Designing an antibody Fv against a Verrucomicrobiales SHSP domain

The surface our antibody covered was a patch of strands and loops, hydrophobic in places and charged in others, on an SHSP domain-containing protein from Verrucomicrobiales.

Here was the target: MNEIITNESTVTSRPPFKTHKTDTGIDLTVALPGVTKDKLVVNAEGQLLTITGERSNPGGVGSHEARRYELKLQLHEDLDTNKITAKYQNGVLTLGLQKREELAPKKINILAN

And here was our starting Fv: VH: EVQLVQSGAEVKKPGASVKVSCKASGYTSDLYYIYWVRQAPGQGLEWIGEIQPLAGDKNFNEKFKSRATLTVDTSTSTAYLELSSLRSEDTAVYYCARYPGPDYWGQGTLVTVSS VL: DIQMTQSPSSLSASVGDRVTITCKASQNIRTALAWFQQKPGKAPKGLIRSASKLESGVPSRFSGSGSGTDFTLTISSLQPEDFATYYCQQDRGVTYTFGQGTKVEIK

Predicted structure:
Amino acid sequence: MNEIITNESTVTSRPPFKTHKTDTGIDLTVALPGVTKDKLVVNAEGQLLTITGERSNPGGVGSHEARRYELKLQLHEDLDTNKITAKYQNGVLTLGLQKREELAPKKINILAN
Amino acid sequence: EVQLVQSGAEVKKPGASVKVSCKASGYTSDLYYIYWVRQAPGQGLEWIGEIQPLAGDKNFNEKFKSRATLTVDTSTSTAYLELSSLRSEDTAVYYCARYPGPDYWGQGTLVTVSS
Amino acid sequence: DIQMTQSPSSLSASVGDRVTITCKASQNIRTALAWFQQKPGKAPKGLIRSASKLESGVPSRFSGSGSGTDFTLTISSLQPEDFATYYCQQDRGVTYTFGQGTKVEIK
Repeated sequence: MNEIITNESTVTSRPPFKTHKTDTGIDLTVALPGVTKDKLVVNAEGQLLTITGERSNPGGVGSHEARRYELKLQLHEDLDTNKITAKYQNGVLTLGLQKREELAPKKINILAN
Repeated sequence: EVQLVQSGAEVKKPGASVKVSCKASGYTSDLYYIYWVRQAPGQGLEWIGEIQPLAGDKNFNEKFKSRATLTVDTSTSTAYLELSSLRSEDTAVYYCARYPGPDYWGQGTLVTVSS
Repeated sequence: DIQMTQSPSSLSASVGDRVTITCKASQNIRTALAWFQQKPGKAPKGLIRSASKLESGVPSRFSGSGSGTDFTLTISSLQPEDFATYYCQQDRGVTYTFGQGTKVEIK
């Protein structure tokens, strides 16, 4: 599909992703080719994880189309959305999703600065 | 409500393969695994492996890795366990279940392997 | 693989008794432990996840505790419907293993 499109046209697609179970949860690896870090957004609202990335047209004749990636995943309540880690490198987003630690007695350390 | 409904009982000869289905409905989350457990008569529970339906990722108990195949047909929301090179010790009730979260199990599928 | 060992293998108890079942992991699983109830001819039913979190619809007489390697399922006042086999399961990492089960019988 090769169309000349105005600069307001955006094609939205679901990025490919993989999961890998870890000792403490699930790692999520999302392919977002051509998305620079400043165009990448990762949000968690409640248990809804939303990943969006927009890339500029890569150039060339007939390549004026902007591409937007969007992945929405409803997370299970056992995953702690306050403990999501994120690494973005070479167009690959890696999210560490952690299981909630249930309430074992813990010593609370008071941290200075 | 999450429901897992399995295919009916199977009788197989040694050396054959069996394919058990697990149709799922009512999921409330996207990052779950369908896993398989078997229970030989009078015995405990043995985990076989699991598949992530959206991404296709799989994990196996090493004991079964060479003989078990896990697939999903997303159009019918059905997971499948295929176990090949059956032996008499594979006689068991085979269950599918969901991980993580609320514990939902299929009703079980009896597979009998006899000559 | 992480091995799970339950104690006792079976017990006899009367309605109203306090019942305690233990489960020991061969290595640290933090709180990645679930408890299941299974009645003859039925699929297992989840009771507790994450060592202590009660599944929806499970009576409050069931409770779980522990972390690391040592875990306990307690039934505070045994009811007639509680006579069943109980299994623990670790869910740390990518492989899951079950304890061998504890059969709770009426005395």

All structures and binding effects were computed, and none was measured. I'll mark antibody residues HC or LC, for heavy or light chain, and leave target residues unmarked, numbering sequentially along each chain. Each design was built on, and compared with, the best so far, which I'll call the working design.

1. Once HC D57S was made, binding was expected to increase. In CDR-H2, serine packed against Thr19 and hydrogen-bonded to its backbone and side chain, as aspartate had, so perhaps the charge was a burden. Elsewhere, HC Leu31 reached Leu28, while LC contacts with Lys21, Asp78 and Lys99 thinned. This became the working design.

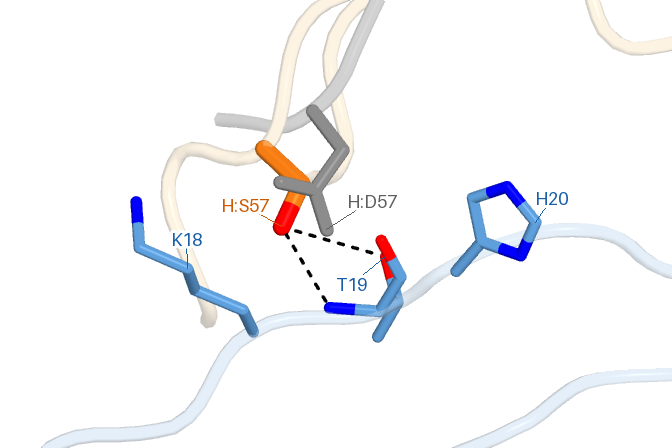
HC D57S, with the old side chain gray, the new one orange, and target Lys18, Thr19 and His20 blue. Here and below, any dashes link polar atoms that lie close in one sampled model; the text counts only contacts that most of the models share.

2. Predicted affinity with HC S29G, HC S57F and LC R49I was severely compromised. No reliable pose emerged. HC Ser29 had only grazed the target, but phenylalanine replaced the hydroxyl beside Thr19 with a bulky ring, and isoleucine could not keep framework LC Arg49's salt bridge to Asp78. We cannot separate their effects.

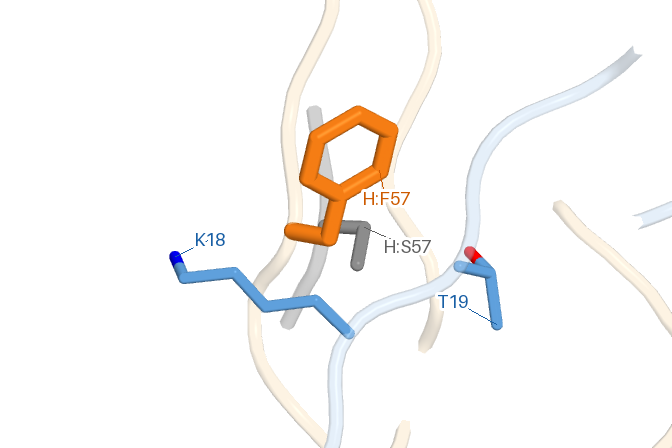
HC S57F, overlaid on the earlier pose, beside target Lys18 and Thr19.

3. The binder was altered by HC A55S, and its modeled grip loosened greatly. This CDR-H2 alanine had rested against Phe17, and the variant could not be placed with confidence. A hydroxyl probably suited that aromatic surface less than a plain methyl did.

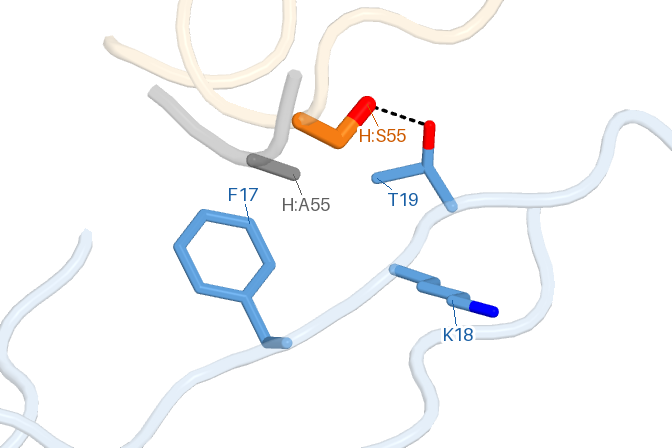
HC A55S beside target Phe17, Lys18 and Thr19.

4. With HC L31A, the predicted association deteriorated sharply. In CDR-H1, leucine had nestled among Leu28, Leu73 and Leu75. Alanine was presumably too short to fill that hydrophobic space, and no convincing pose remained.

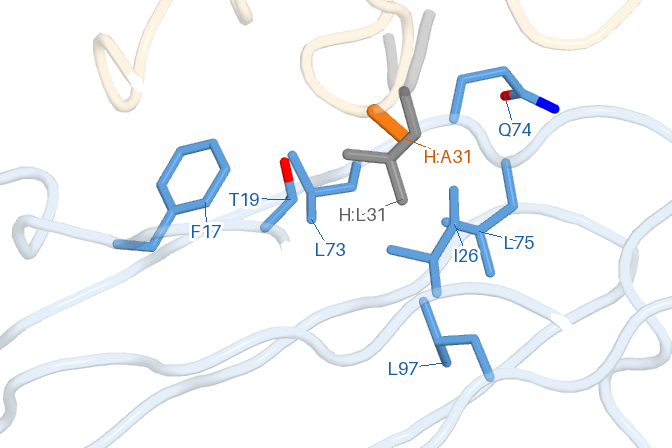
HC L31A among target Ile26, Leu73, Gln74 and Leu75.

5. Here HC S29N and HC D30T raised predicted binding. In CDR-H1, HC Asn29 hydrogen-bonded to Arg14 and, backbone to backbone, to Gln74, which serine had hardly touched. HC Thr30 still packed against Gln74 but gave up aspartate's hydrogen bonds and Leu73 contact. HC Leu31 now bonded to the Gln74 backbone and traded Leu73 for Ile26, while HC Tyr32 met His76. The loop may have paired better with the target's strand, and both mutations were carried forward.

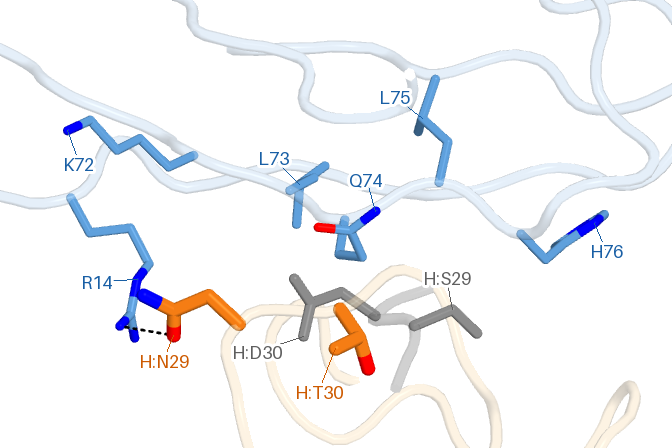
HC S29N and D30T near target Arg14, Leu73, Gln74 and His76.

6. When HC Y32F, L54R and S57I were modeled, the complex was strongly destabilized. The original residues had contacted His76, Phe17 and Thr19, respectively. Without a trustworthy pose, we can only suspect the new charge beside Phe17 or the missing hydroxyl beside Thr19.

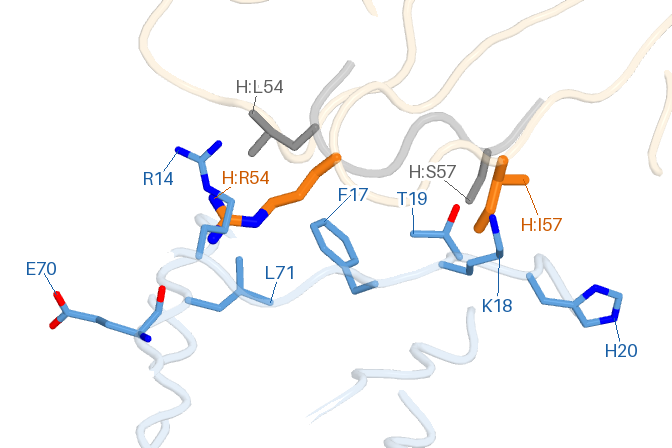
HC L54R and S57I, overlaid on the earlier pose, near target Arg14, Phe17 and Thr19.

7. Once HC L31Q was introduced, binding was expected to fall steeply. Leucine had been lying against Ile26, Leu28 and Leu75, and glutamine gave no dependable pose. Taken with alanine, this suggested the position needed both bulk and hydrophobicity.

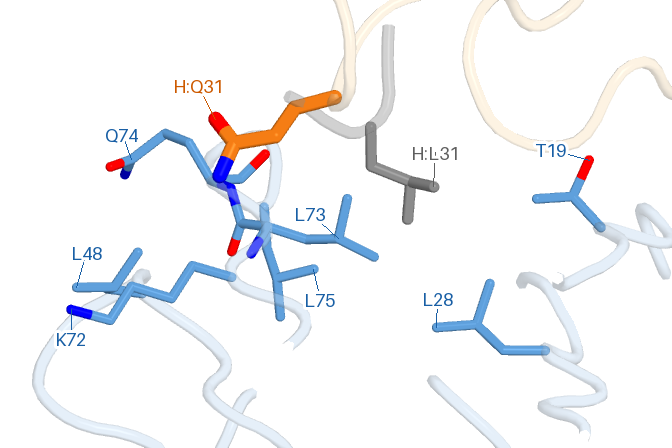
HC L31Q, overlaid on the earlier pose, among target Leu28, Leu73 and Leu75.

8. For HC Y33L with LC G93H and V94G, computed affinity was badly compromised. HC Tyr33 had hydrogen-bonded to Thr19, which leucine's side chain cannot do, and leaned on Lys21. In CDR-L3, LC Val94 had also touched Lys21, while LC Gly93 skimmed the surface. The pose was unresolved, and no single mutation could be blamed.

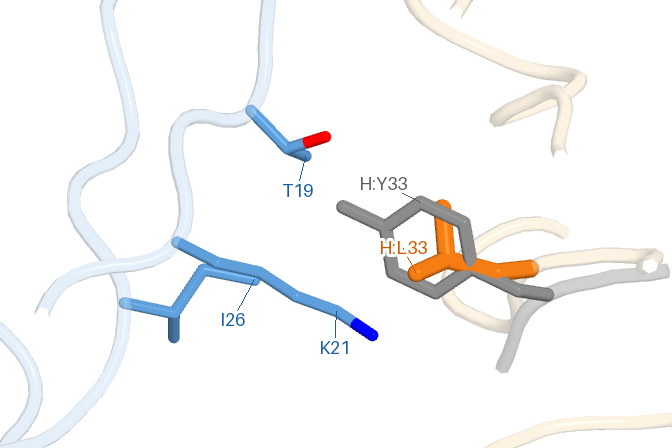
HC Y33L, overlaid on the earlier pose, beside target Thr19, Lys21 and Ile26.

9. The binder received HC N29L, HC L54T and LC T31E, and its predicted grip became far looser. Leucine lacked asparagine's amide for bonding to Arg14, threonine offered Phe17 less hydrophobic surface, and glutamate put charge where LC Thr31 had met Leu103. Any of these might explain why no clear pose appeared.

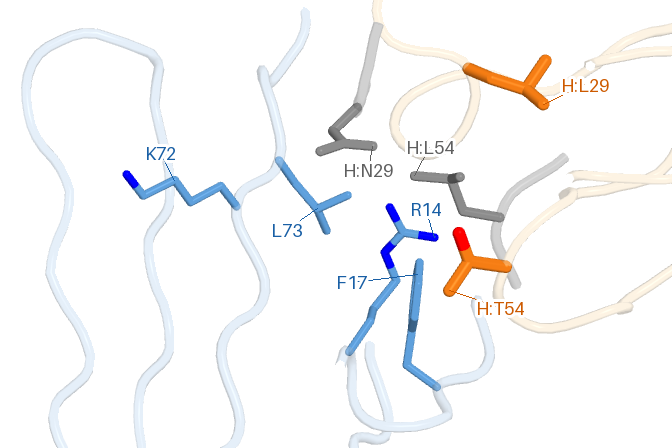
HC N29L and L54T, overlaid on the earlier pose, near target Arg14, Phe17, Lys72 and Leu73.

10. With HC A55H and S57G, the modeled association worsened dramatically, leaving the pose uncertain. Histidine may have crowded Phe17 where alanine had fitted, while glycine removed the side chain that engaged Thr19 and perhaps made CDR-H2 floppier.

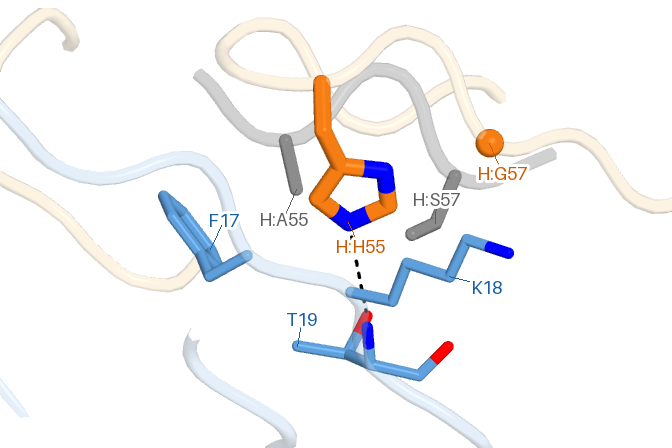
HC A55H and S57G beside target Phe17, Lys18 and Thr19.

11. Here HC A55S, repeated on the newer working design, lowered predicted binding, though less drastically than before. This time serine stayed against Phe17, as alanine had, so the contacts alone did not explain the loss. Partly burying a hydroxyl may have been the cost.

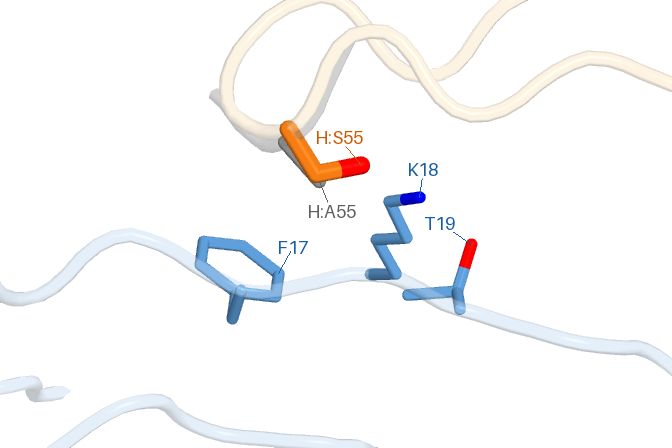
HC A55S with target Phe17, Lys18 and Thr19.

12. When HC T30H, HC Y33Q and LC R30V were modeled, the complex became much less stable, with no settled pose. HC Thr30 had packed against Gln74, whereas LC Arg30 had scarcely reached the target. Losing the HC Tyr33 ring beside Thr19 and Lys21 was again a plausible cause, though not an isolated one.

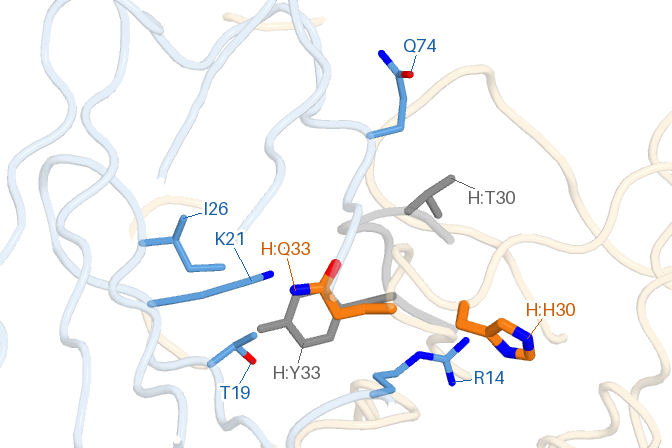
HC T30H and Y33Q, overlaid on the earlier pose, near target Thr19, Lys21 and Gln74.

13. Once LC G93R was in place, binding was expected to decrease greatly. Glycine had brushed Lys21, Thr22 and Asp23, and arginine found no lasting partner. The pose shifted, perhaps to accommodate its bulk: LC Arg49 and LC Lys53 lost contacts with Glu77, although HC Leu31 regained Leu73.

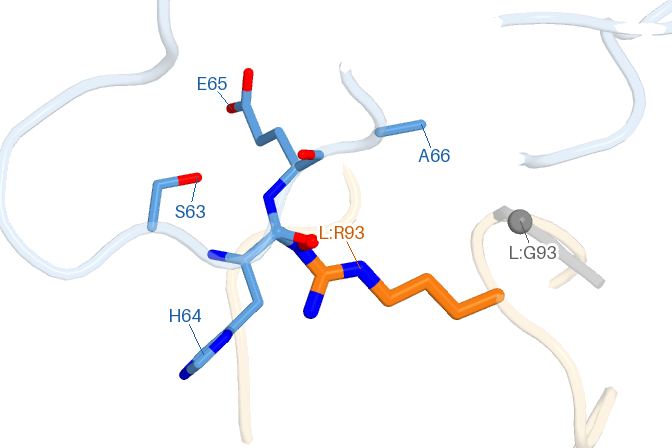
LC G93R, with the old binder overlaid on the new pose, near target Ser63, His64, Glu65 and Ala66.

14. Predicted affinity with HC Y32F alone was essentially unaltered. Tyrosine had rested on His76 and phenylalanine made no consistent contact, so that packing apparently contributed little. The working design kept tyrosine.

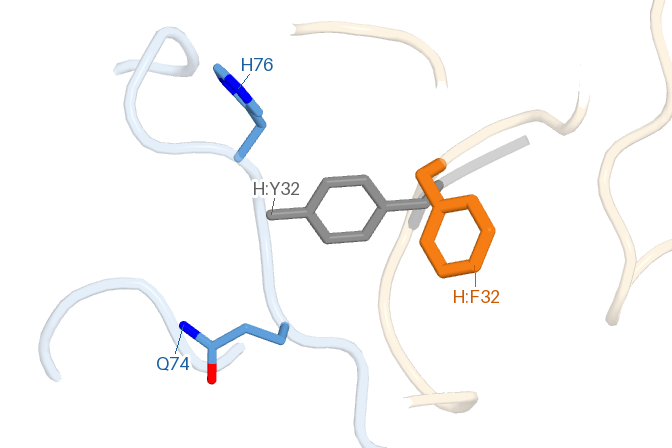
HC Y32F beside target Gln74 and His76.

15. The binder was altered by HC Y99D, HC D103S and LC K53R, and its modeled grip tightened. In CDR-H3, HC Tyr99 had by then no stable contact, whereas aspartate formed a salt bridge with Lys21. In CDR-L2, LC Arg53 paired with Asp78 where lysine had paired with Glu77. HC position 103 had no steady partner before or after. The added charge pair at Lys21 was an appealing explanation, but the mutations were tested, and kept, together.

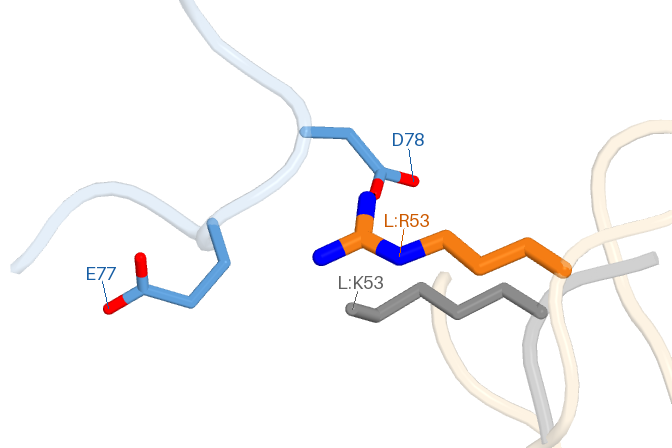
LC K53R beside target Glu77 and Asp78.

16. With HC Y33G and LC R92Y, the computed association deteriorated severely, and no credible pose emerged. Glycine removed the side chain that met Thr19 and Lys21, and tyrosine could not replace LC Arg92's salt bridge to Asp23. Either loss, or both, could have mattered.

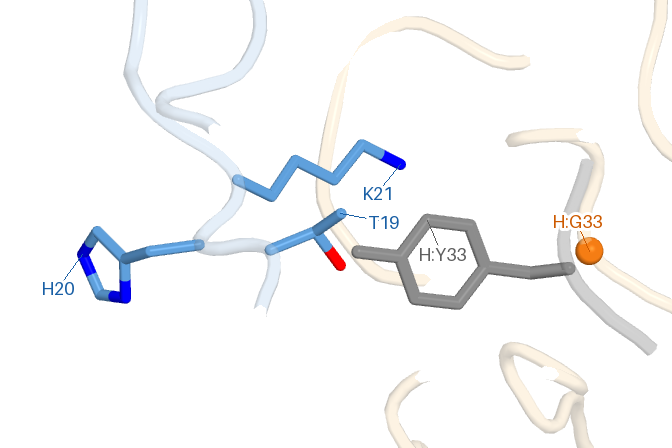
HC Y33G beside target Thr19, His20 and Lys21.

So the best overall was design 15, carrying HC S29N, D30T, D57S, Y99D and D103S, plus LC K53R. It was predicted to bind far better than the start, with moderate confidence in its interface.

Its sequence was: VH: EVQLVQSGAEVKKPGASVKVSCKASGYTNTLYYIYWVRQAPGQGLEWIGEIQPLAGSKNFNEKFKSRATLTVDTSTSTAYLELSSLRSEDTAVYYCARDPGPSYWGQGTLVTVSS VL: DIQMTQSPSSLSASVGDRVTITCKASQNIRTALAWFQQKPGKAPKGLIRSASRLESGVPSRFSGSGSGTDFTLTISSLQPEDFATYYCQQDRGVTYTFGQGTKVEIK

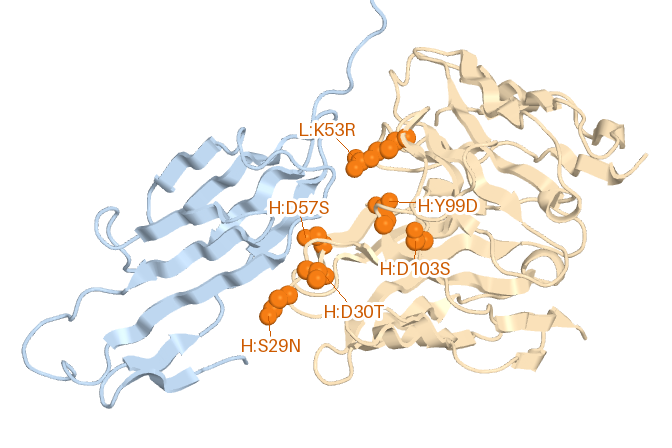
The final complex, with the target pale blue, the binder pale orange and side chains that differ from the start as orange spheres.

What, then, did this target want? The predictions favored leucine at HC 31 against Ile26, Leu28 and Leu75, alanine at HC 55 against Phe17, and a small, neutral hydrogen-bonding serine at HC 57 beside Thr19. Single mutations supported each of those choices.

On the less direct evidence of combined mutations, they favored HC Asn29 and Thr30 with the CDR-H1 backbone paired to Gln74, hydrophobic HC Leu54 on Phe17, and aromatic HC Tyr33 spanning Thr19 and Lys21. The best model also matched charges: HC Glu50 and Asp99 with Lys21, LC Arg49 and Arg53 with Asp78, and LC Arg92 with Asp23.

The things to avoid, by these predictions, were a short or polar residue at HC 31, a hydroxyl at HC 55, arginine in place of LC Gly93 and, more tentatively, a bulky side chain at HC 57 or the loss of HC Tyr33.